# Minibinder mutations against a bacterial response regulatory domain

The binder covers a mostly helical patch of its target, a bacterial response regulatory domain-containing protein. Hydrophobic side chains run along the middle of this surface, with lysines and neighboring loops at its edges. The 94-residue minibinder lays its second and third helices across it.

Target sequence: MENKLNCILLVDDDVATNFINKKIIQKADIIEHIQVALNGKEALEYLCNKGKFESIENQYPQPQLILLDINMPVMDGWEFIEAYRDLEIENKENIVIIMLSSSFNPADKAKAESIPEISEFRQKPMSKEALLEIIATNFPEQVKDTVL

Starting binder sequence: YRSRREFIRENISRIRRLMRPVIERVLASGDEAARRELEESIRLIFAILQLLEEDLEELEEEEEEEEEEEEDEEDYRELVRIAMQHLRRFYRIF

Backbone model:
């Protein structure tokens, strides 16, 4: 089908985790562009097309989906959300943010659920099945088959 | 050697064999911090095993064994390296 998401942004400082998630997303073949940011500051720079993402020609598309790790150096996931809330970019309301944790923590889950910018809280690494569930839930137009 | 299929099959078996004693040892210890770390590592290792098993199925069905663009062909070695790195933490502590 031609219902691929345009871009996913993986925000995680763990290179091994990013490698594994990227392979899972590639094998699912449902997303056109996979971008990695190693901390919240890099993610903000990507969203604003600043720093090393300051580019010509739109080679850094706006993500429809962000997978956001909690624990990162420089700017962690919670700090990113605070900065993201104040960010002035087009179509911000169309961006789905999924917060990822390496271990299930009820306090973190409750905090994430209290934050309207966070759509879901999940454990990492992302499985193919979890990725498909996230897309079906948050982008129903992408998987809706109303023809028959 | 020489067979990507053989390397993957052998290492899937190796990873599965090494996981069981790690799980048993950590659960028997009663150490909650170790158990949480194990859960994190086990999820990662299971994701790796799934990717390797999918690669193996593709190779066994058939003919993509011809060279094409081999720049990504080392991904399975990296997956195995990551899984073994996680397992080693529980066997040696360092």
């Amino acid at each position: 089908m031609e219902n691929k998401l345009n871009c996913i942004l993986l925000v995680d400082d763990d290179v091994a985790t990013n490698f594994i998630n990227k392979k899972i997303i590639q094998k699912a073949d449902i997303i056109e562009h996979i971008q990695v940011a190693l901390n919240g500051k890099e993610a903000l720079e990507y969203l604003c097309n600043k720093g090393k993402f300051e580019s010509i020609e739109n080679q850094y598309p706006q993500p429809q989906l962000i997978l956001l790790d909690i624990n990162m150096p420089v700017m962690d996931g919670w700090e990113f959300i605070e900065a993201y809330r104040d960010l002035e970019i087009e179509n911000k309301e169309n961006i789905v943010i999924i917060m990822l944790s390496s271990s299930f923590n009820p306090a973190d889950k409750a905090k994430a659920e209290s934050i309207p910018e966070i759509s879901e809280f999940r454990q990492k690494p992302m499985s193919k099945e979890a990725l498909l569930e996230i897309i079906a839930t948050n982008f129903p137009e992408q998987v809706k088959d109303t023809v028959l | 050697y020489r067979s990507r299929r053989e390397f993957i099959r052998e290492n899937i078996s190796r990873i599965r064999r090494l996981m069981r004693p790690v799980i048993e040892r950590v659960l028997a210890s009663g150490d909650e911090a170790a158990r949480r770390e194990l859960e994190e590592s086990i999820r990662l290792i299971f994701a790796i095993l799934q990717l390797l098993e999918e690669d193996l199925e593709e190779l066994e069905e058939e003919e993509e064994e011809e060279e094409e663009e081999e720049e990504d062909e080392e991904d399975y070695r990296e997956l195995v390296r990551i899984a073994m790195q996680h397992l080693r933490r529980f066997y040696r502590i360092f």

Every structure and binding verdict here comes from computation, not measurement. Each candidate is made from the baseline, the best design so far, and compared with it.

## 1. E40L

Binder Glu40, on helix 2, rests against Ser102 in a target loop. With E40L, predicted binding is essentially unaffected. Leucine touches the same serine, which suggests that this contact does not need a negative charge. The starting design remains the baseline.

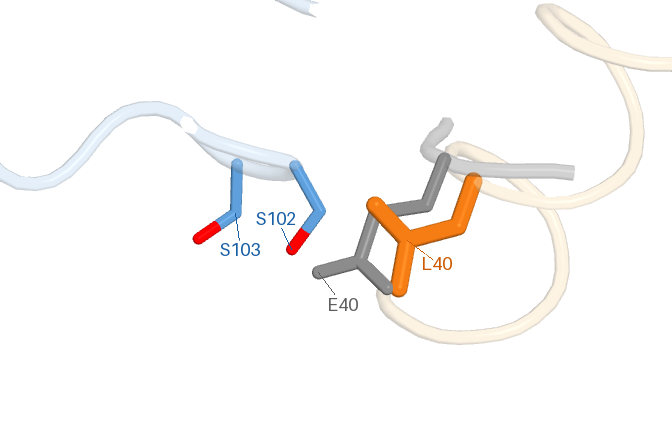
E40L beside target Ser102 and Ser103, with the old side chain gray, the new one orange and target residues blue. Here and below, any dashes link polar atoms that lie close in one sampled model; the discussion ignores those that don't recur across predictions.

## 2. L44R/L51K

On binder helix 2, Leu44 contacts target Ile20 and Pro125, while Leu51 contacts target Lys23 and Ile24. Once both are replaced, the binder is predicted to bind far more loosely, and it has no reliable placement on the target. Burying charges against a largely hydrophobic surface is the likely cost, though neither mutation is tested alone. Both are dropped.

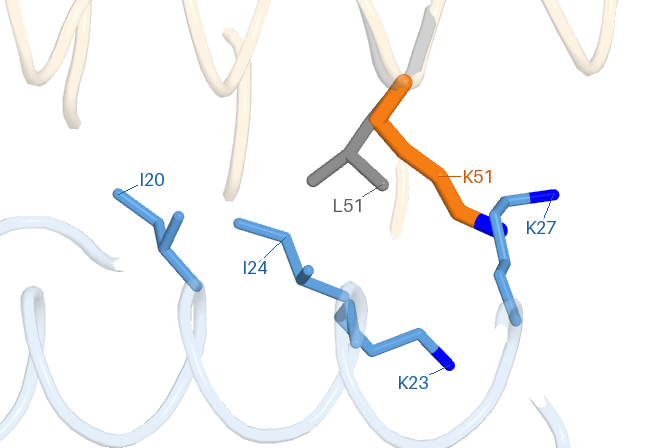
L51K, laid onto the baseline's pose, with target Ile20, Lys23, Ile24 and Lys27.

## 3. I82L

Binder Ile82, on helix 3, sits against target Ala16. The predicted call on I82L is that it greatly reduces binding. No dependable arrangement of the complex emerges. Leucine has the same size as isoleucine but branches farther from the backbone, so the fit here probably depends on shape as well as hydrophobicity. The baseline keeps isoleucine.

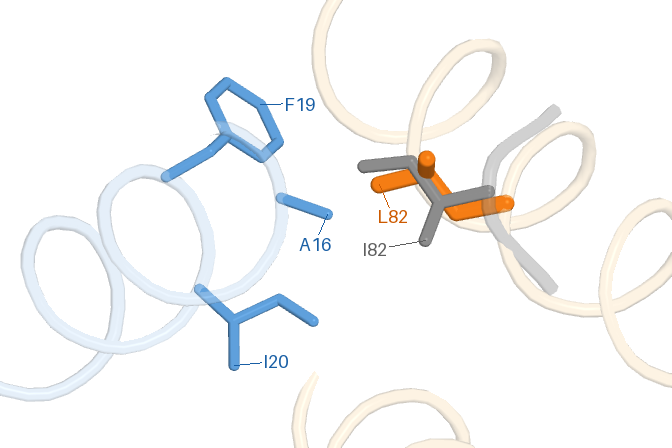
I82L with target Ala16, Phe19 and Ile20.

## 4. L44A/I82V

This pair shortens binder Leu44, which touches target Ile20 and Pro125, and binder Ile82, which touches target Ala16. In the L44A/I82V variant, the binder's predicted hold is much weaker and its position uncertain. Smaller side chains plausibly leave gaps under both helices, although either mutation could account for most of the loss. Neither is kept.

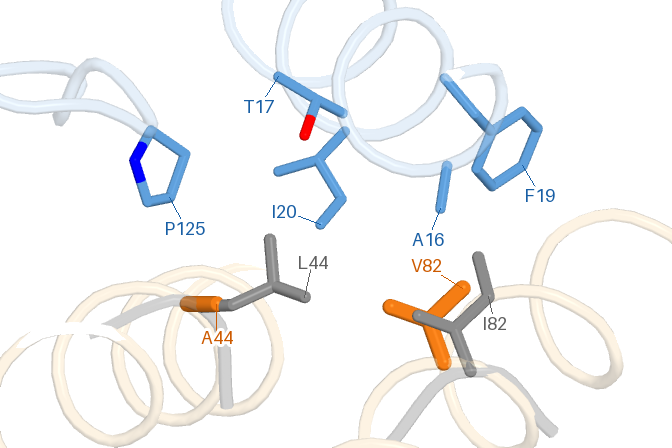
L44A and I82V with target Ala16, Thr17, Phe19, Ile20 and Pro125.

## 5. E40D/L79W

Binder Glu40 meets target Ser102, and binder Leu79, on helix 3, lies against target Phe19. With E40D/L79W, predicted binding suffers badly, and the modelled complex is too uncertain to show new contacts. Tryptophan may be too bulky for the space beside the target's ring, but an effect of the shorter aspartate cannot be excluded. The baseline stands.

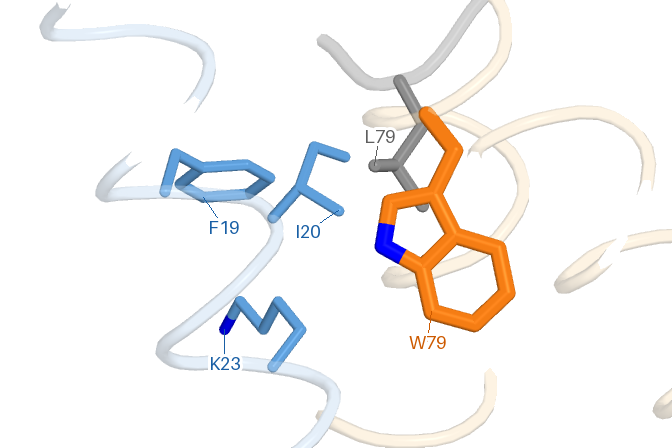
L79W with target Phe19, Ile20 and Lys23.

## 6. R36A/E78F

Binder Arg36, on helix 2, makes no lasting target contact, while binder Glu78, on helix 3, touches target Phe19. Once R36A/E78F is in place, the binder is expected to bind about as before. Its Ala36 stays clear of the interface and its Phe78 still meets target Phe19. Pairing the two rings brings no evident benefit in this candidate, which is set aside.

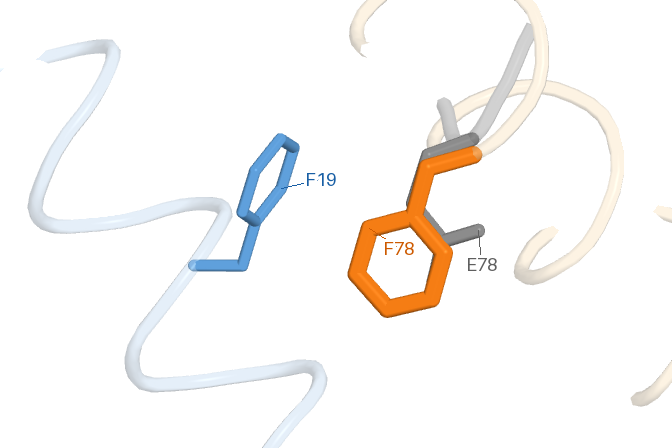
E78F beside target Phe19.

## 7. A47F

Binder Ala47, on helix 2, only grazes target Ile20, Ile24 and Pro125. For A47F, the prediction is reduced binding. The binder cannot be placed with confidence. The alanine's light contact may reflect a snug space between the two proteins, with too little room for a phenyl ring. Alanine stays.

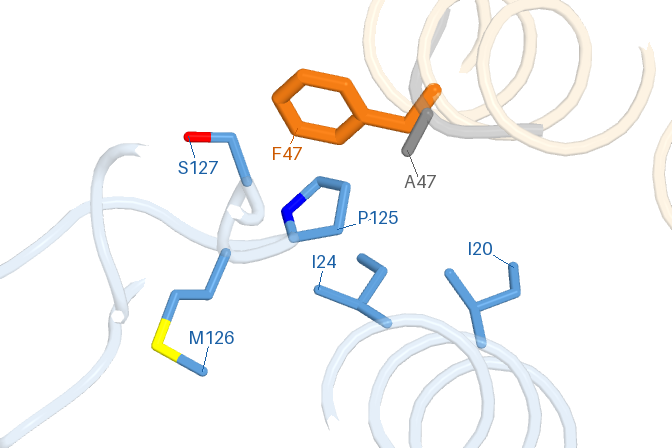
A47F with target Ile20, Ile24, Pro125, Met126 and Ser127.

## 8. E78L

Binder Glu78, the neighbor of target Phe19, changes on its own here. In the E78L variant, the modelled hold on the target is about the same. Leucine keeps that contact, so simply trading the charge for a hydrophobic group seems to add little. The baseline does not change.

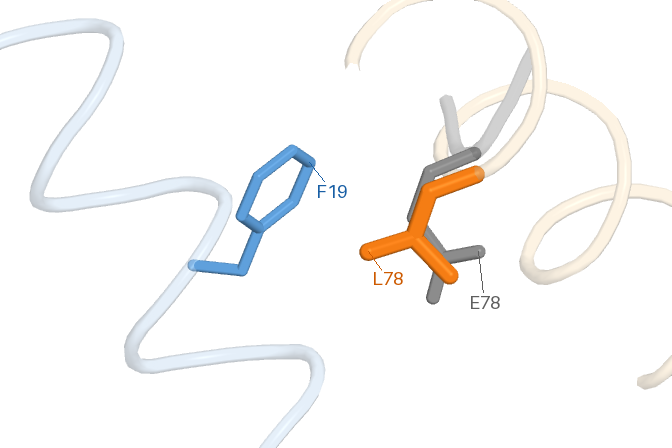
E78L beside target Phe19.

## 9. R43N/I82A

Binder Arg43, on helix 2, hydrogen bonds to the backbone of target Ser102 and Lys124 and leans on target Gln123. Binder Ile82 contacts target Ala16. With R43N/I82A, predicted binding falls sharply, leaving no trustworthy bound structure. Asparagine is probably too short to bridge the two target loops, and alanine gives up most of isoleucine's packing surface. The two effects cannot be separated, and the pair is discarded.

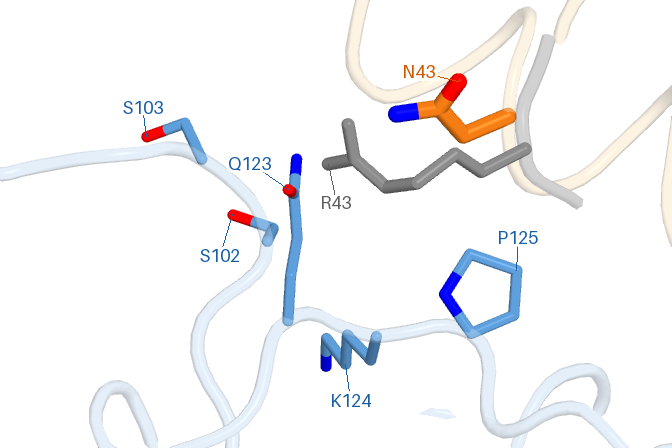
R43N with target Ser102, Ser103, Gln123, Lys124 and Pro125.

## 10. L44Y

Binder Leu44 lies against target Ile20 and Pro125. Once it becomes tyrosine, the binder is predicted to bind far more tightly. Tyrosine keeps both contacts and also reaches target Thr17, touching it and forming a hydrogen bond. Elsewhere, binder Gln50 gains a hydrogen bond to target Glu129.

Tyrosine likely suits this site because its ring covers the hydrophobic surface while its hydroxyl finds a polar partner. L44Y becomes the baseline.

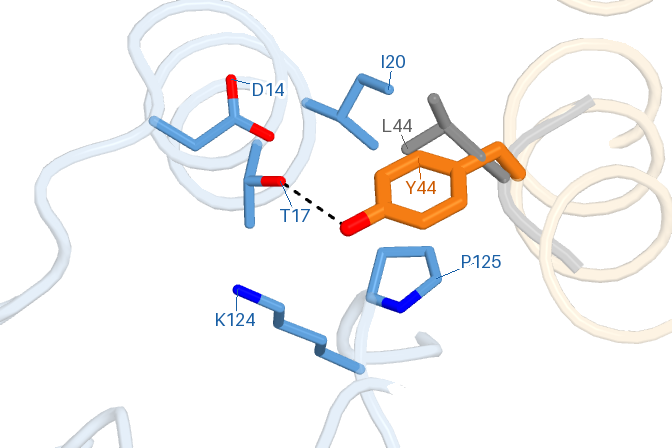
L44Y with target Asp14, Thr17, Ile20, Lys124 and Pro125.

## 11. S41K/Y44H

Binder Ser41, on helix 2, has no consistent target partner. Binder Tyr44 contacts target Thr17, Ile20 and Pro125 and hydrogen bonds to the threonine. The predicted call on S41K/Y44H is a large drop in binding. Histidine keeps the same partners, including the hydrogen bond, and lysine gains none, so the contacts do not explain the loss. The smaller, more polar ring may pack less well, or the added charge may be unfavorable. The L44Y baseline stays.

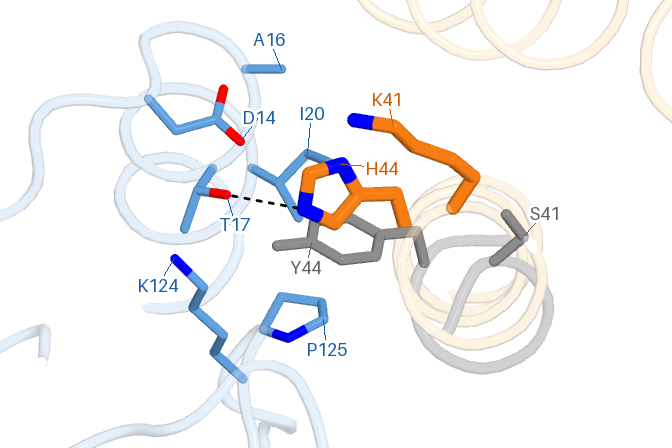
S41K and Y44H with target Asp14, Ala16, Thr17, Ile20, Lys124 and Pro125.

## 12. E58N

Binder Glu58, late in helix 2, forms a salt bridge with target Lys27. In the E58N variant, the predicted hold is essentially unchanged, although asparagine loses the contact. The bridge may be dispensable because binder Asp55 pairs with the same lysine in the baseline. E58N is not carried forward.

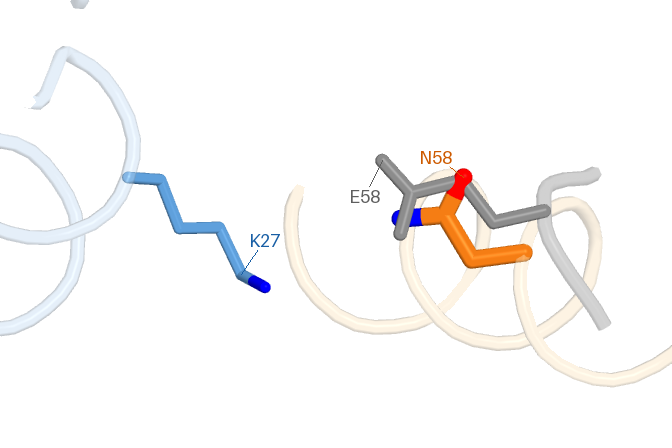
E58N with target Lys27.

## 13. Q50T/D55R

On binder helix 2, Gln50 hydrogen bonds to target Glu129, and Asp55 forms a salt bridge with target Lys27. With Q50T/D55R, computed binding is about level. Neither new residue keeps a steady contact, and binder Tyr76 takes over from binder Asp75 in packing against target Lys23. The lost polar links probably contribute little, as is common where water competes for them. The baseline is unchanged.

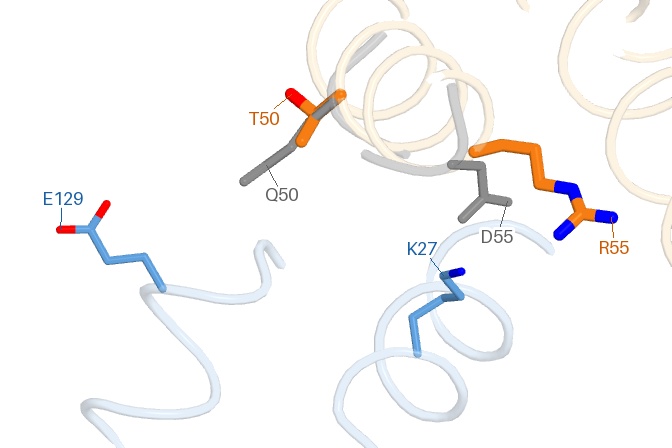
Q50T and D55R with target Lys27 and Glu129.

## 14. E58S/D75L

Binder Glu58 pairs with target Lys27. Binder Asp75, on helix 3, touches target Phe19 and Lys23 and forms a salt bridge with the latter. Once both acids are replaced, the binder is predicted to bind much more loosely.

Leucine keeps the packing but not the bridge, and serine has no stable partner. Binder Glu54 now touches target Lys27, while binder Gln50 loses its bond to target Glu129. Since E58N is tolerated, the lost charge pair with target Lys23 is the likelier cause, though D75L is not tested alone. Neither mutation is kept.

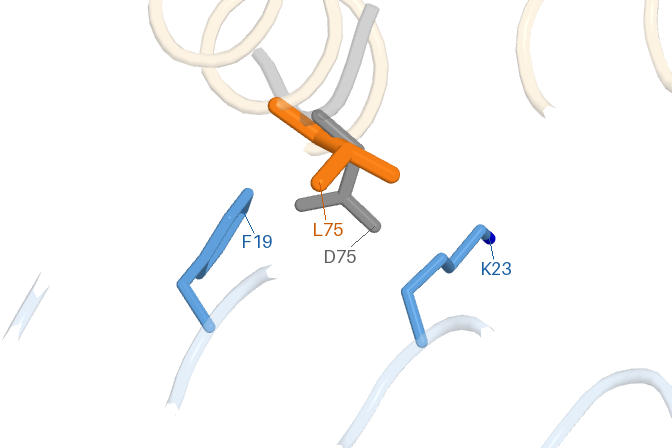
D75L with target Phe19 and Lys23.

## 15. E69D/E78F

On binder helix 3, Glu69 has no regular target contact and Glu78 touches target Phe19. The prediction for E69D/E78F is enhanced binding. Binder Phe78 now contacts target Val15 as well as Phe19, while binder Asp69 remains off the interface.

The wider hydrophobic contact is a plausible reason, since it is absent from the neutral R36A/E78F and E78L candidates. Those also lack L44Y and E69D, however, so phenylalanine cannot take sole credit. Both mutations join L44Y in the baseline.

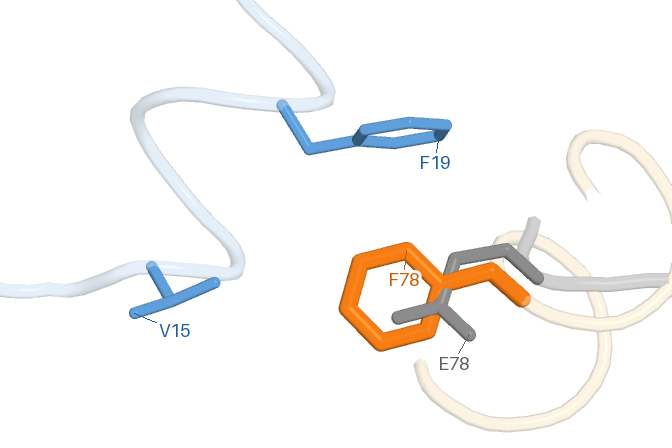
E78F with target Val15 and Phe19.

## 16. D55S

Binder Asp55 makes a salt bridge to target Lys27. In the D55S variant, the binder's expected hold is much the same. Serine hydrogen bonds to that lysine instead. Because Q50T/D55R loses the contact without evident cost, this position seems permissive with or without such a bond. The baseline keeps aspartate.

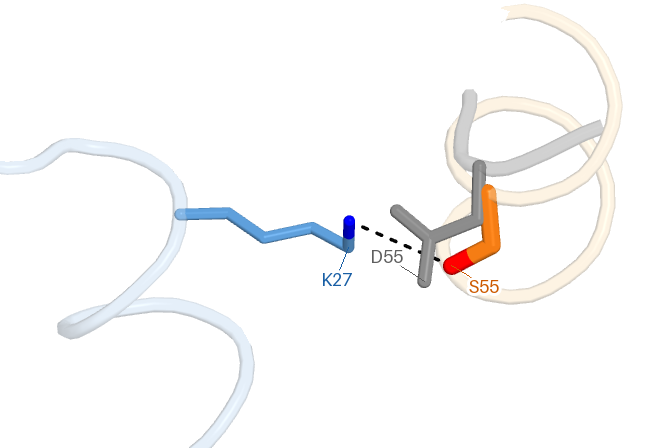
D55S with target Lys27.

## 17. E63G

Binder Glu63 sits in the loop between helices 2 and 3, without a lasting target contact. With E63G, predicted binding is effectively unaffected. Glycine makes no steady contact either, and distance from the interface probably explains the tolerance. The mutation is left out.

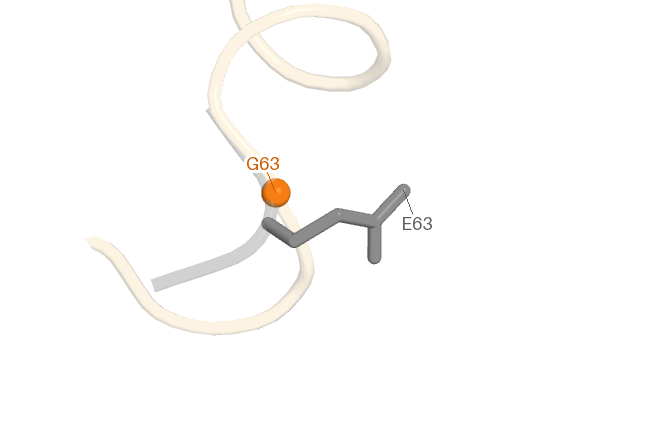
E63G, with no target residue close enough to be drawn.

## The resulting design

The best design overall is L44Y/E69D/E78F. It has a confidently modelled interface and is predicted to bind far better than the start.

Final binder sequence: YRSRREFIRENISRIRRLMRPVIERVLASGDEAARRELEESIRYIFAILQLLEEDLEELEEEEEEEEEDEEDEEDYRFLVRIAMQHLRRFYRIF

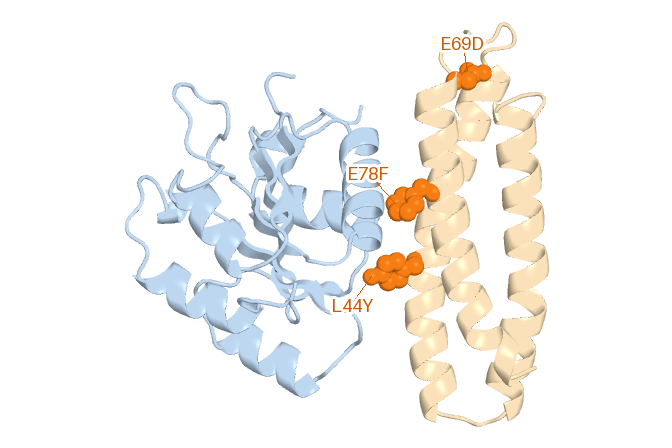
The whole final complex, with the target pale blue, the binder pale orange and side chains that differ from the start as orange spheres.

## What this target wants from a binder

The predictions favor closely fitted hydrophobic cover over target Ala16, Phe19, Ile20, Ile24 and Pro125. The clearest preference is tyrosine at binder position 44, where it combines packing with a hydrogen bond to target Thr17. Binder position 82 favors isoleucine, which meets target Ala16 and Ile20 in the final design. Binder Ile48, Leu51 and Leu79 complete this cover, and Phe78 may help when it reaches both target Val15 and Phe19.

Among the binder's polar residues, the predictions support keeping Arg43 against the target's loop backbone and Asp75 against target Lys23, although both inferences rest on paired mutations. Binder positions 40, 50, 55, 58 and 63 each tolerate at least one substitution.

The predictions argue against a bulky ring at binder position 47 and against even leucine at 82. With less certainty, because the mutations come in pairs, they also disfavor positive charges at 44 and 51, alanine or histidine at 44, smaller side chains at 82 and tryptophan at 79.